Designing an antibody Fv against bacterial small ribosomal subunit protein bS6

Target sequence: MIIERRCRMHKYEAMVIVKPDLSDEDKKILFKQIDDAIVKNGGQITQSGVWAERRKLYFPIKKFMEGIYYLSAFTAPAAAVKEVRSIFRINENILRVLFTRMDN

Starting Fv, with each chain numbered sequentially: VH: EVQLVQSGAEVKKPGSSVKVSCKASGYTSSFTFMNWVRQAPGQGLEWMGEISSGFGTTFYAQKFQGRVTITADKSTSTAYMELSSLRSEDTAVYYCARLYPNLKRGSEKFYWGQGTTVTVSS VL: DIQMTQSPSSLSASVGDRVTITCRISENIYKNLAWYQQKPGKAPKLLIYAADYLEDGVPSRFSGSGSGTDFTLTISSLQPEDFATYYCQHYYSPPSTFGQGTKLEIK

Co-folded model of the target and the binder:
Amino acid sequence: MIIERRCRMHKYEAMVIVKPDLSDEDKKILFKQIDDAIVKNGGQITQSGVWAERRKLYFPIKKFMEGIYYLSAFTAPAAAVKEVRSIFRINENILRVLFTRMDN
Amino acid sequence: EVQLVQSGAEVKKPGSSVKVSCKASGYTSSFTFMNWVRQAPGQGLEWMGEISSGFGTTFYAQKFQGRVTITADKSTSTAYMELSSLRSEDTAVYYCARLYPNLKRGSEKFYWGQGTTVTVSS
Amino acid sequence: DIQMTQSPSSLSASVGDRVTITCRISENIYKNLAWYQQKPGKAPKLLIYAADYLEDGVPSRFSGSGSGTDFTLTISSLQPEDFATYYCQHYYSPPSTFGQGTKLEIK
Repeated sequence: MIIERRCRMHKYEAMVIVKPDLSDEDKKILFKQIDDAIVKNGGQITQSGVWAERRKLYFPIKKFMEGIYYLSAFTAPAAAVKEVRSIFRINENILRVLFTRMDN
Repeated sequence: EVQLVQSGAEVKKPGSSVKVSCKASGYTSSFTFMNWVRQAPGQGLEWMGEISSGFGTTFYAQKFQGRVTITADKSTSTAYMELSSLRSEDTAVYYCARLYPNLKRGSEKFYWGQGTTVTVSS
Repeated sequence: DIQMTQSPSSLSASVGDRVTITCRISENIYKNLAWYQQKPGKAPKLLIYAADYLEDGVPSRFSGSGSGTDFTLTISSLQPEDFATYYCQHYYSPPSTFGQGTKLEIK
């Protein structure tokens, strides 16, 4: 029996807060890594970019008092979000990530 | 384009409460920073508080702590500001203002509602 | 809390003058600053955001400059419709407070 699995695509946003002390080149590399991780795991980027270049954190994270807020809007199967979250969690330049689903 | 429409003017007695609504139309992100600002007659602009959807945080100016409650209803794209124990000094125009990014510029700007006049008199 | 000092508190100038208004902030807010114009009975109108970006539809005689703790709004050639009260606002962190305002009067 062949079980046909359908990966439903959902609309997501990821708010990725990164270390504020990165060079311009290292920021470009990191932002590409963020979007590439989403694409590599079956996602499609619809829009991405810097939300806030330098914004104070509500709570210090890893002793940083501020961060760069990077938004990635994408579609992906739900399983991709779990995998991408794991990838971001171990990246030392990512302070926090929040995923929200926009379409239920 | 994002538009913010607020509820209509209100006249209140001292000691009562007022709840002002602010409905966003146009597209919305799941990450929002909705702010409330007021202006008493002849006075400057006074920040009251912020609710951040997505982050789940609410912050109040110290002056209003304990009297102001800011909430949001995602299903209707509406934020609310409730101010209790009203006094004549609370007579003001109340504005909602949403901080929204331009991702191509990497910068943020505020979009403002039209304002709601609240008059507190005996 | 971040303290904001806007100066001058009032200013009289003639049509055609170059006018500057300053906003000084108690800590580094980078470029997280906006300038507003407000006329009596009206909501504030955004002029400048991110310290130096001109809002769409705002005349090019308005400009903003600065970063960190010292910011300036400039009107290069004052027009009769420019008399109003001007406010700066930071949005680096809550509370996102305003300067006290500058009332600009035409001589």

All structures here, and every gain, loss or tie in binding, are computed estimates rather than measurements.

Variant 1. Light-chain Tyr30, in CDR-L1, packs against target Arg54 and Glu66 and hydrogen-bonds to both. What happens when p.Tyr30Phe removes its hydroxyl? Result: Predicted binding is about the same. Phenylalanine loses the hydrogen bonds but still lies against both residues, suggesting that the ring matters more than the hydroxyl. The starting design remains the parent, the best design so far and the basis for the next mutation.

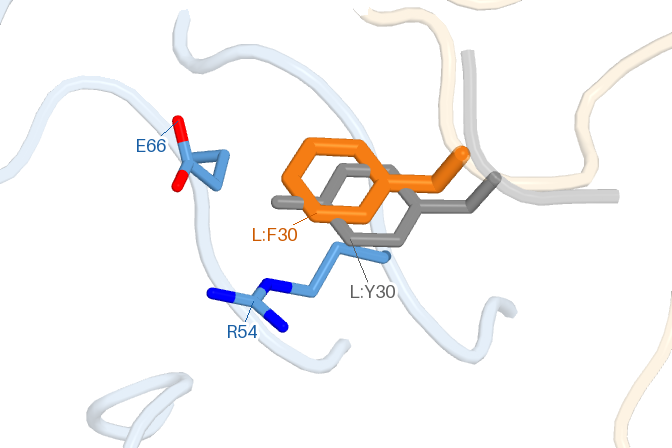
Light-chain p.Tyr30Phe beside target Arg54 and Glu66, with the old side chain gray, the new one orange and target residues blue. Dashes in these pictures mark polar contacts in a single prediction; the discussion ignores those that don't recur across predictions.

Variant 2. In heavy-chain CDR-H3, Ser107 grazes target Trp51, while Glu108 hydrogen-bonds to Trp51, packs against it and Ala52, and forms a salt bridge with Arg55. How do p.Ser107Thr and p.Glu108Asn fare together? Result: The variant is predicted to bind far more tightly and becomes the parent. Thr107 brushes target Val50 and Trp51. Asn108 gives up the salt bridge but packs on Trp51 and hydrogen-bonds to its backbone, and light-chain Tyr91 gains a backbone hydrogen bond to target Arg55. A short, neutral amide may suit this strand, though neither mutation can be credited alone.

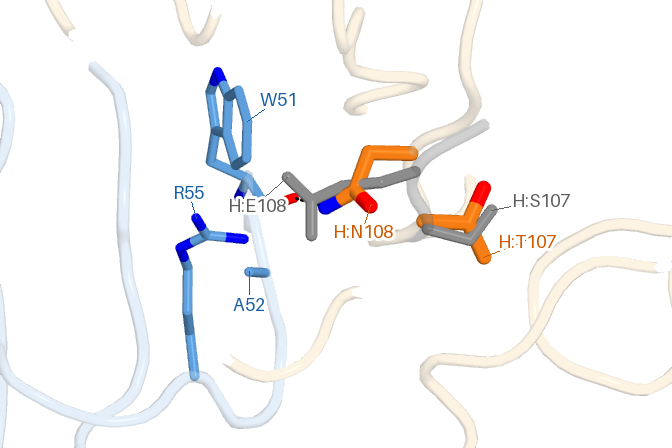
Heavy-chain p.Ser107Thr and p.Glu108Asn with target Trp51, Ala52 and Arg55.

Variant 3. Light-chain Tyr30 still rests on target Arg54 and Glu66, hydrogen-bonding to the latter. What does the aliphatic side chain of p.Tyr30Leu do here? Result: It is predicted to bind more weakly and is dropped. Leucine reaches only Arg54, and light-chain Tyr92 loses its contact with that arginine. Since phenylalanine was tolerated, a flat ring spanning both target residues is probably what is missing.

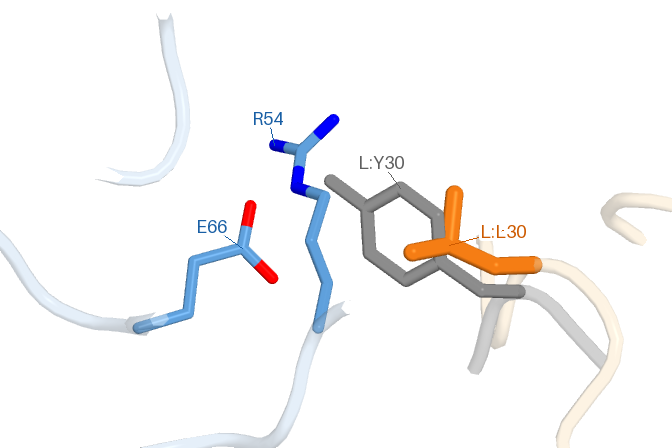
Light-chain p.Tyr30Leu with target Arg54 and Glu66.

Variant 4. Heavy-chain Phe55, in CDR-H2, sits on a hydrophobic patch of target Met15, Ile17, Tyr69 and Leu98. How does the larger ring of p.Phe55Trp fit? Result: The variant is predicted to bind more weakly, so Phe55 stays. Tryptophan keeps Ile17 and Leu98 and reaches Arg96, but leaves Met15 and Tyr69. The indole seems too large to settle where the phenyl ring does.

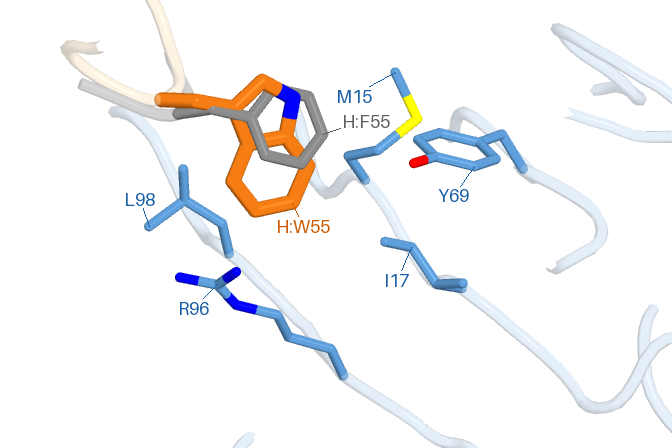
Heavy-chain p.Phe55Trp among target Met15, Ile17, Tyr69, Arg96 and Leu98.

Variant 5. Heavy-chain Phe33, in CDR-H1, packs on target Trp51 and Arg55, and heavy-chain Thr107 lightly touches Val50 and Trp51. What follows from p.Phe33Met with p.Thr107Trp? Result: Binding is predicted to be weaker, and neither is kept. Met33 retains both partners, while Trp107 lies against target Glu53 instead. Either the loss of aromatic packing at 33 or the bulk at 107 could be responsible.

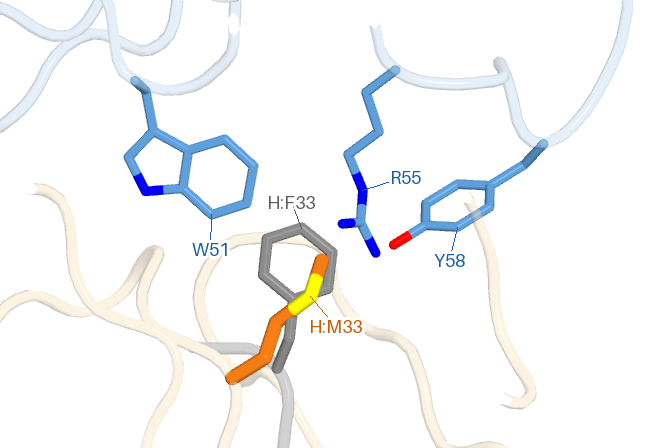
Heavy-chain p.Phe33Met near target Trp51, Arg55 and Tyr58.

Variant 6. Heavy-chain Thr58, in CDR-H2, has no lasting contact with the target. What is the effect of p.Thr58Leu? Result: This variant is predicted to bind more tightly and takes over as parent. Leucine makes no steady contact either, so the effect is presumably indirect. Heavy-chain Phe31 gains a backbone hydrogen bond to target Trp51, and heavy-chain Phe55 and Pro101 gain packing on Trp51 and Leu71, respectively. Some contacts disappear, including the salt bridge from heavy-chain Glu50 to target Arg55.

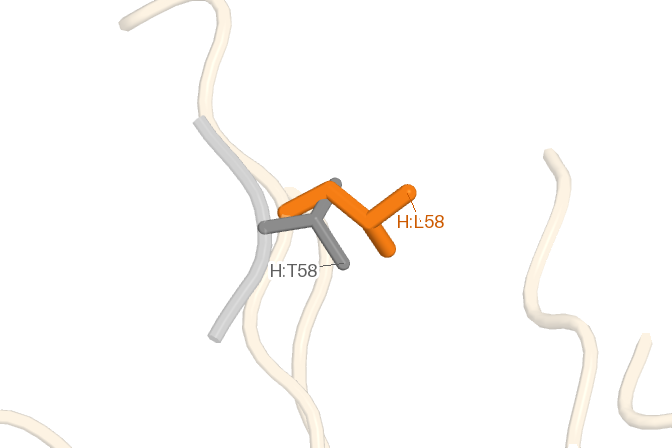
Heavy-chain p.Thr58Leu, with no target residue near enough to draw.

Variant 7. Heavy-chain Leu99, in CDR-H3, packs on target Trp51. How does its isomer compare in p.Leu99Ile? Result: The variant is predicted to bind more weakly, and leucine is retained. Isoleucine still touches Trp51, but heavy-chain Phe55 and Pro101 lose their recently gained contacts, and heavy-chain Ser30 loses a hydrogen bond to target Glu13. Branching next to the backbone may unsettle the surrounding loops.

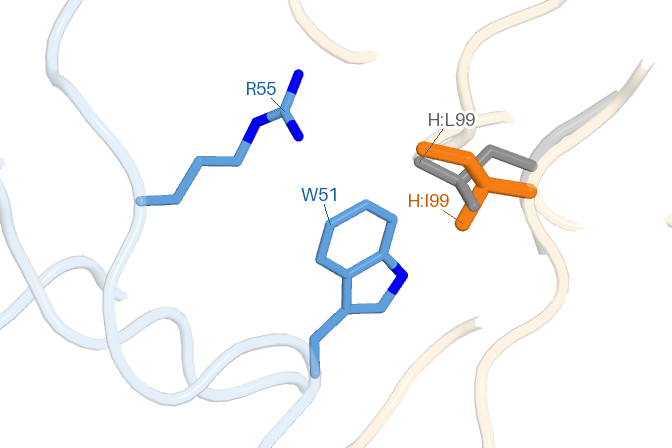
Heavy-chain p.Leu99Ile with target Trp51 and Arg55.

Variant 8. Light-chain Glu27, in CDR-L1, only skims target Lys56. What does shortening the acid with p.Glu27Asp do? Result: Predicted binding hardly changes, and the parent stands. Aspartate makes no stable target contact, so the glancing touch on Lys56 probably contributes little.

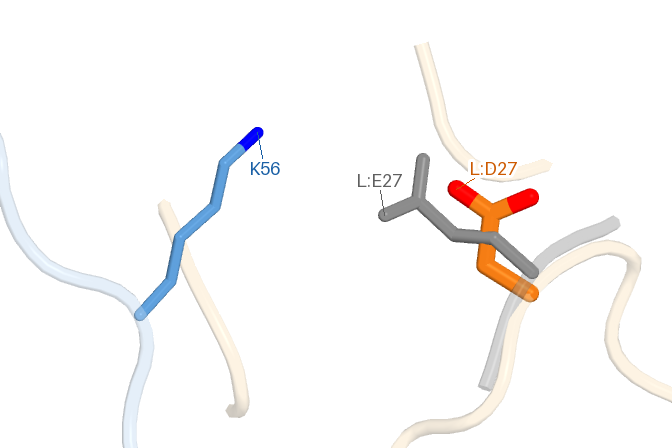
Light-chain p.Glu27Asp near target Lys56.

Variant 9. Heavy-chain Leu99 lies against target Trp51, and heavy-chain Thr107 now shares a backbone-to-backbone hydrogen bond with target Val50. What do two aromatics, p.Leu99Tyr and p.Thr107Trp, bring? Result: The pair is predicted to bind far more weakly and is discarded. Tyr99 still packs on Trp51, but Trp107 trades the backbone bond for contact with target Glu53, and heavy-chain Leu103 comes off Trp51. The added bulk may disturb how CDR-H3 meets the strand.

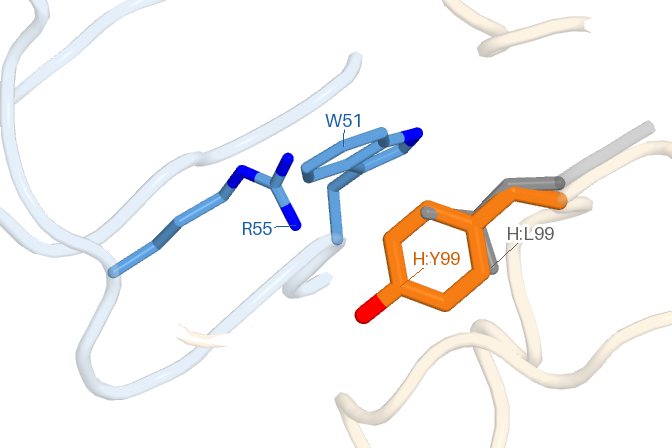
Heavy-chain p.Leu99Tyr with target Trp51 and Arg55.

Variant 10. Heavy-chain Ser29, in CDR-H1, hydrogen-bonds to target Glu13, while heavy-chain Asn108 packs on Trp51 and bonds to its backbone. Where do p.Ser29Phe and p.Asn108Gln lead? Result: The variant is predicted to bind more weakly, leaving the parent in place. Phe29 exchanges its hydrogen bond for packing on target Glu13, Gln47 and Leu71, and Gln108 keeps the backbone bond and adds Ala52. However, heavy-chain Ser30 loses packing on Thr100, and heavy-chain Phe31 and Phe55 lose contacts with Trp51. The new packing may come at the expense of these neighbors.

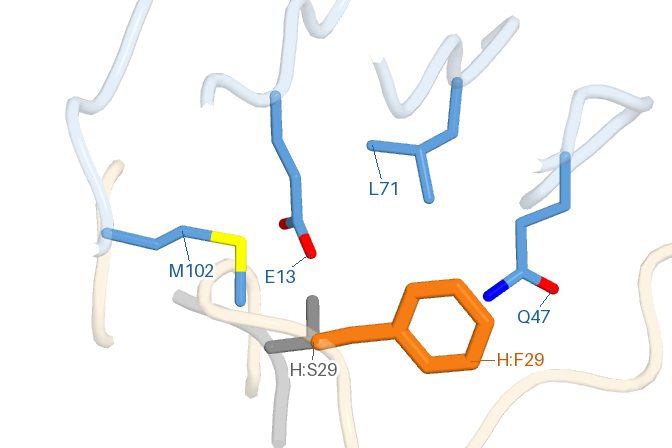
Heavy-chain p.Ser29Phe with target Glu13, Gln47, Leu71 and Met102.

Variant 11. Light-chain Tyr30 spans the oppositely charged target residues Arg54 and Glu66. How is a negative charge received with p.Tyr30Glu? Result: Predicted binding is far weaker, and tyrosine stays. Glutamate forms a salt bridge with Arg54 but also sits close to Glu66. That repulsion, added to the loss of the ring, likely outweighs the ion pair.

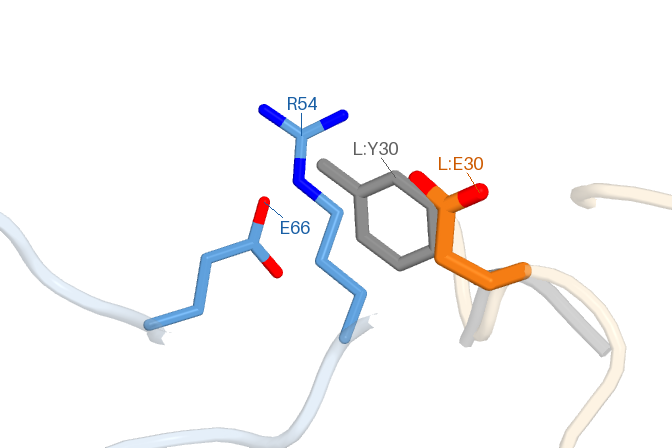
Light-chain p.Tyr30Glu with target Arg54 and Glu66.

Variant 12. Heavy-chain Ser30, in CDR-H1, hydrogen-bonds to target Glu13 and Thr100 and packs on Thr100 and Met102. Heavy-chain Asn108 bonds to the backbone of target Trp51. What comes of trimming both with p.Ser30Gly and p.Asn108Ser? Result: The variant is predicted to bind far more weakly and is set aside. Gly30 keeps only its backbone bond to Glu13, and Ser108 touches Trp51 without bonding to it. Two polar anchors are reduced at once, and their shares of the loss cannot be separated.

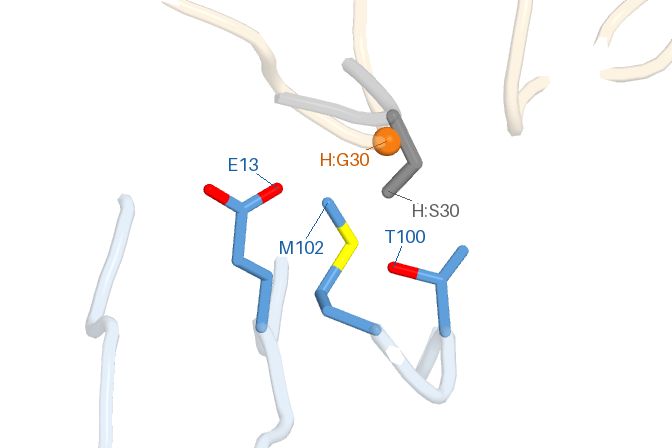
Heavy-chain p.Ser30Gly with target Glu13, Thr100 and Met102.

Variant 13. Heavy-chain Leu103, in CDR-H3, covers target Gln47, Ser48, Gly49, Trp51 and Leu71, while light-chain Tyr30 contacts Arg54 and Glu66. What happens with heavy-chain p.Leu103Gly plus light-chain p.Tyr30Ile? Result: Together they are predicted to bind far more weakly, and the parent is unchanged. Gly103 has no lasting target contact, and Ile30, like leucine before it, reaches only Arg54. Both losses of packing plausibly contribute.

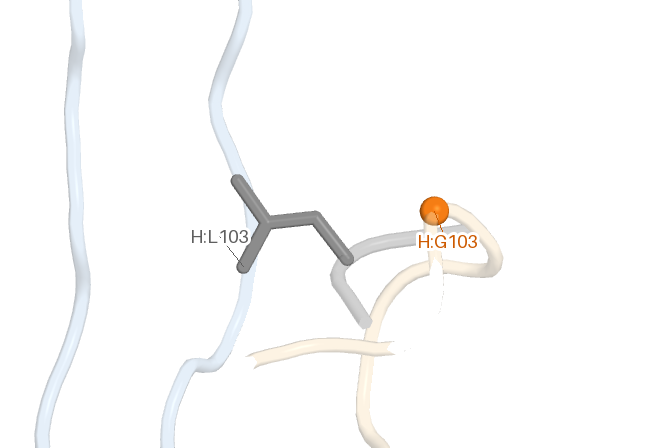
Heavy-chain p.Leu103Gly, with the old binder laid onto the new pose and no target residue near enough to draw.

Variant 14. Heavy-chain Phe59, in CDR-H2, packs on target Tyr58, and light-chain Tyr91, in CDR-L3, hydrogen-bonds through its backbone to target Arg55. How do heavy-chain p.Phe59Ala and light-chain p.Tyr91His fare? Result: The variant is predicted to bind more tightly and is the new parent. Ala59 no longer touches the target steadily, His91 keeps the backbone bond, and heavy-chain Asn108 stops packing on Trp51. These contacts do not explain the gain or show which mutation provides it.

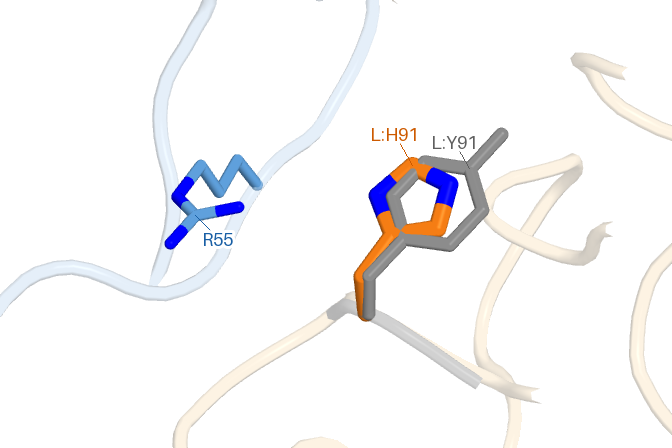
Light-chain p.Tyr91His beside target Arg55.

Variant 15. In heavy-chain CDR-H3, Gly106 brushes target Val50, and Thr107 pairs with that residue's backbone. What do p.Gly106Phe and p.Thr107Trp change? Result: Binding is predicted to be far weaker, so neither is carried forward. Phe106 spreads over target Gln47 through Val50 and Leu71, but Trp107 loses the backbone bond and only grazes Trp51. Heavy-chain Phe31 also loses its bond to Trp51. The extra packing apparently cannot make up for the disturbed hydrogen bonding.

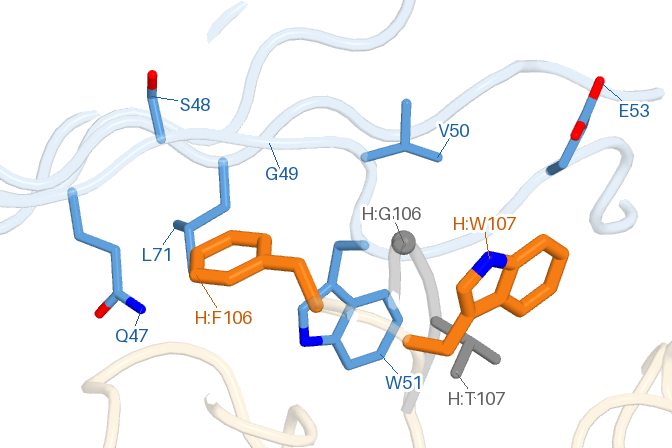
Heavy-chain p.Gly106Phe and p.Thr107Trp with target Gln47 through Trp51, Glu53 and Leu71.

Variant 16. Heavy-chain Glu50, in CDR-H2, makes only faint contact with target Arg55, and heavy-chain Thr107 holds the backbone of Val50. What about the hydrophobic pair p.Glu50Phe and p.Thr107Leu? Result: This variant is predicted to bind far more weakly and is not kept. Phe50 finds no steady partner, Leu107 loses the backbone bond, and heavy-chain Phe33 comes away from target Arg55. Every variant enlarging Thr107 has lost ground, which hints at a size limit, although each carries a second mutation.

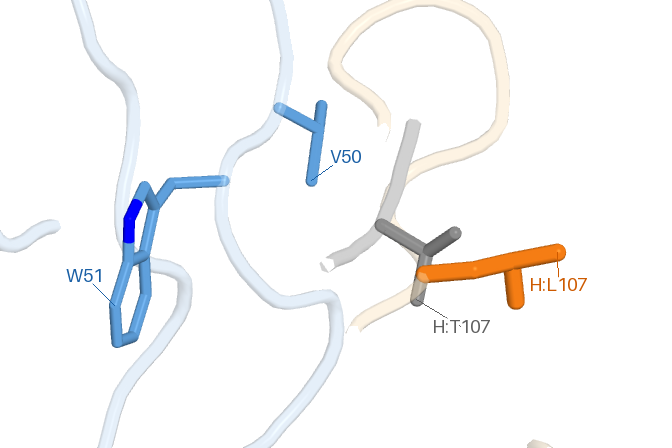
Heavy-chain p.Thr107Leu with target Val50 and Trp51.

Variant 17. Heavy-chain Leu58 now just reaches target Tyr58. What difference does p.Leu58Tyr make? Result: The variant is predicted to bind about as tightly as the parent, which is retained. The new tyrosine hydrogen-bonds through its backbone to target Tyr58, while heavy-chain Phe55 loses contact with Trp51. The two changes may offset each other.

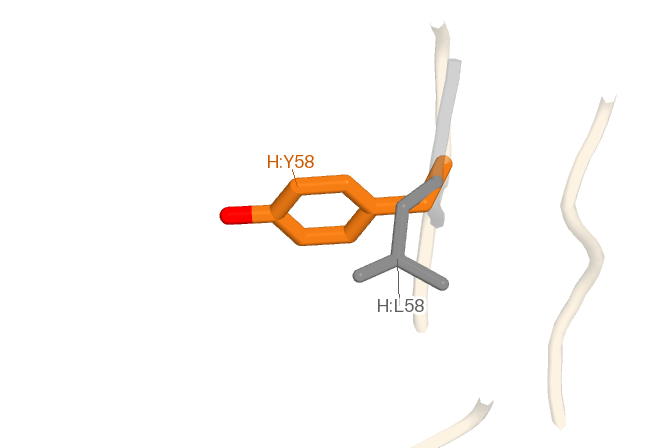
Heavy-chain p.Leu58Tyr, with no target residue near enough to draw.

Variant 18. Heavy-chain Ser29 hydrogen-bonds to target Glu13, and heavy-chain Gly54, in CDR-H2, lightly touches target Leu98 and Thr100. What is the outcome of p.Ser29Tyr with p.Gly54Asp? Result: Predicted binding is essentially level, and the parent stays. Tyr29 packs on target Glu13, Gln47, Leu71 and Ala73, and Asp54 packs on and hydrogen-bonds to Thr100. Heavy-chain Ser30, however, loses a bond to Glu13 and its packing on Thr100, so the new contacts seem to replace old ones.

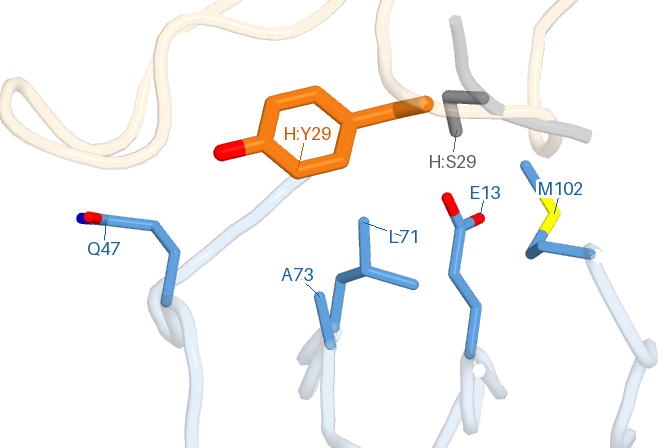
Heavy-chain p.Ser29Tyr with target Glu13, Gln47, Leu71, Ala73 and Met102.

The best design overall is variant 14, carrying heavy-chain p.Thr58Leu, p.Phe59Ala, p.Ser107Thr and p.Glu108Asn and light-chain p.Tyr91His. It is predicted to bind far more tightly than the starting design, with a confidently modelled interface.

Final sequence: VH: EVQLVQSGAEVKKPGSSVKVSCKASGYTSSFTFMNWVRQAPGQGLEWMGEISSGFGTLAYAQKFQGRVTITADKSTSTAYMELSSLRSEDTAVYYCARLYPNLKRGTNKFYWGQGTTVTVSS VL: DIQMTQSPSSLSASVGDRVTITCRISENIYKNLAWYQQKPGKAPKLLIYAADYLEDGVPSRFSGSGSGTDFTLTISSLQPEDFATYYCQHHYSPPSTFGQGTKLEIK

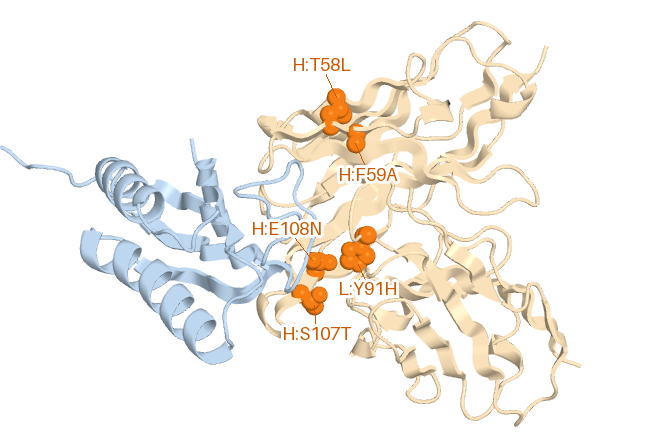
The whole final complex, with the target pale blue, the binder pale orange and side chains that differ from the start as orange spheres.

The predictions favor a binder that surrounds target Trp51 and covers the nearby Met15, Leu71 and Leu98 with well-fitted hydrophobic side chains. Heavy-chain Phe31, Phe33, Phe55, Leu99, Pro101 and Leu103 do this work. They also favor small polar residues at heavy-chain 107 and 108, where threonine and asparagine bond to the backbone of target Val50 and Trp51, and at heavy-chain 30, where serine meets Glu13 and Thr100, though that evidence comes from paired mutations. At the target loops, an aromatic ring is preferred at light-chain 30 to span Arg54 and Glu66, while light-chain Asn32, His91 and Tyr92 hydrogen-bond to Arg54 through Lys56. Away from the main contacts, leucine or tyrosine suits heavy-chain 58, and heavy-chain Ala59 with light-chain His91 is favored as a pair.

The predictions argue against an acid or an aliphatic residue at light-chain 30, tryptophan at heavy-chain 55, isoleucine at heavy-chain 99 and, less certainly, bulk at heavy-chain 107 or removal of the heavy-chain Leu103 side chain. On this target, they favor preserving close packing and backbone hydrogen bonds over adding larger side chains or salt bridges.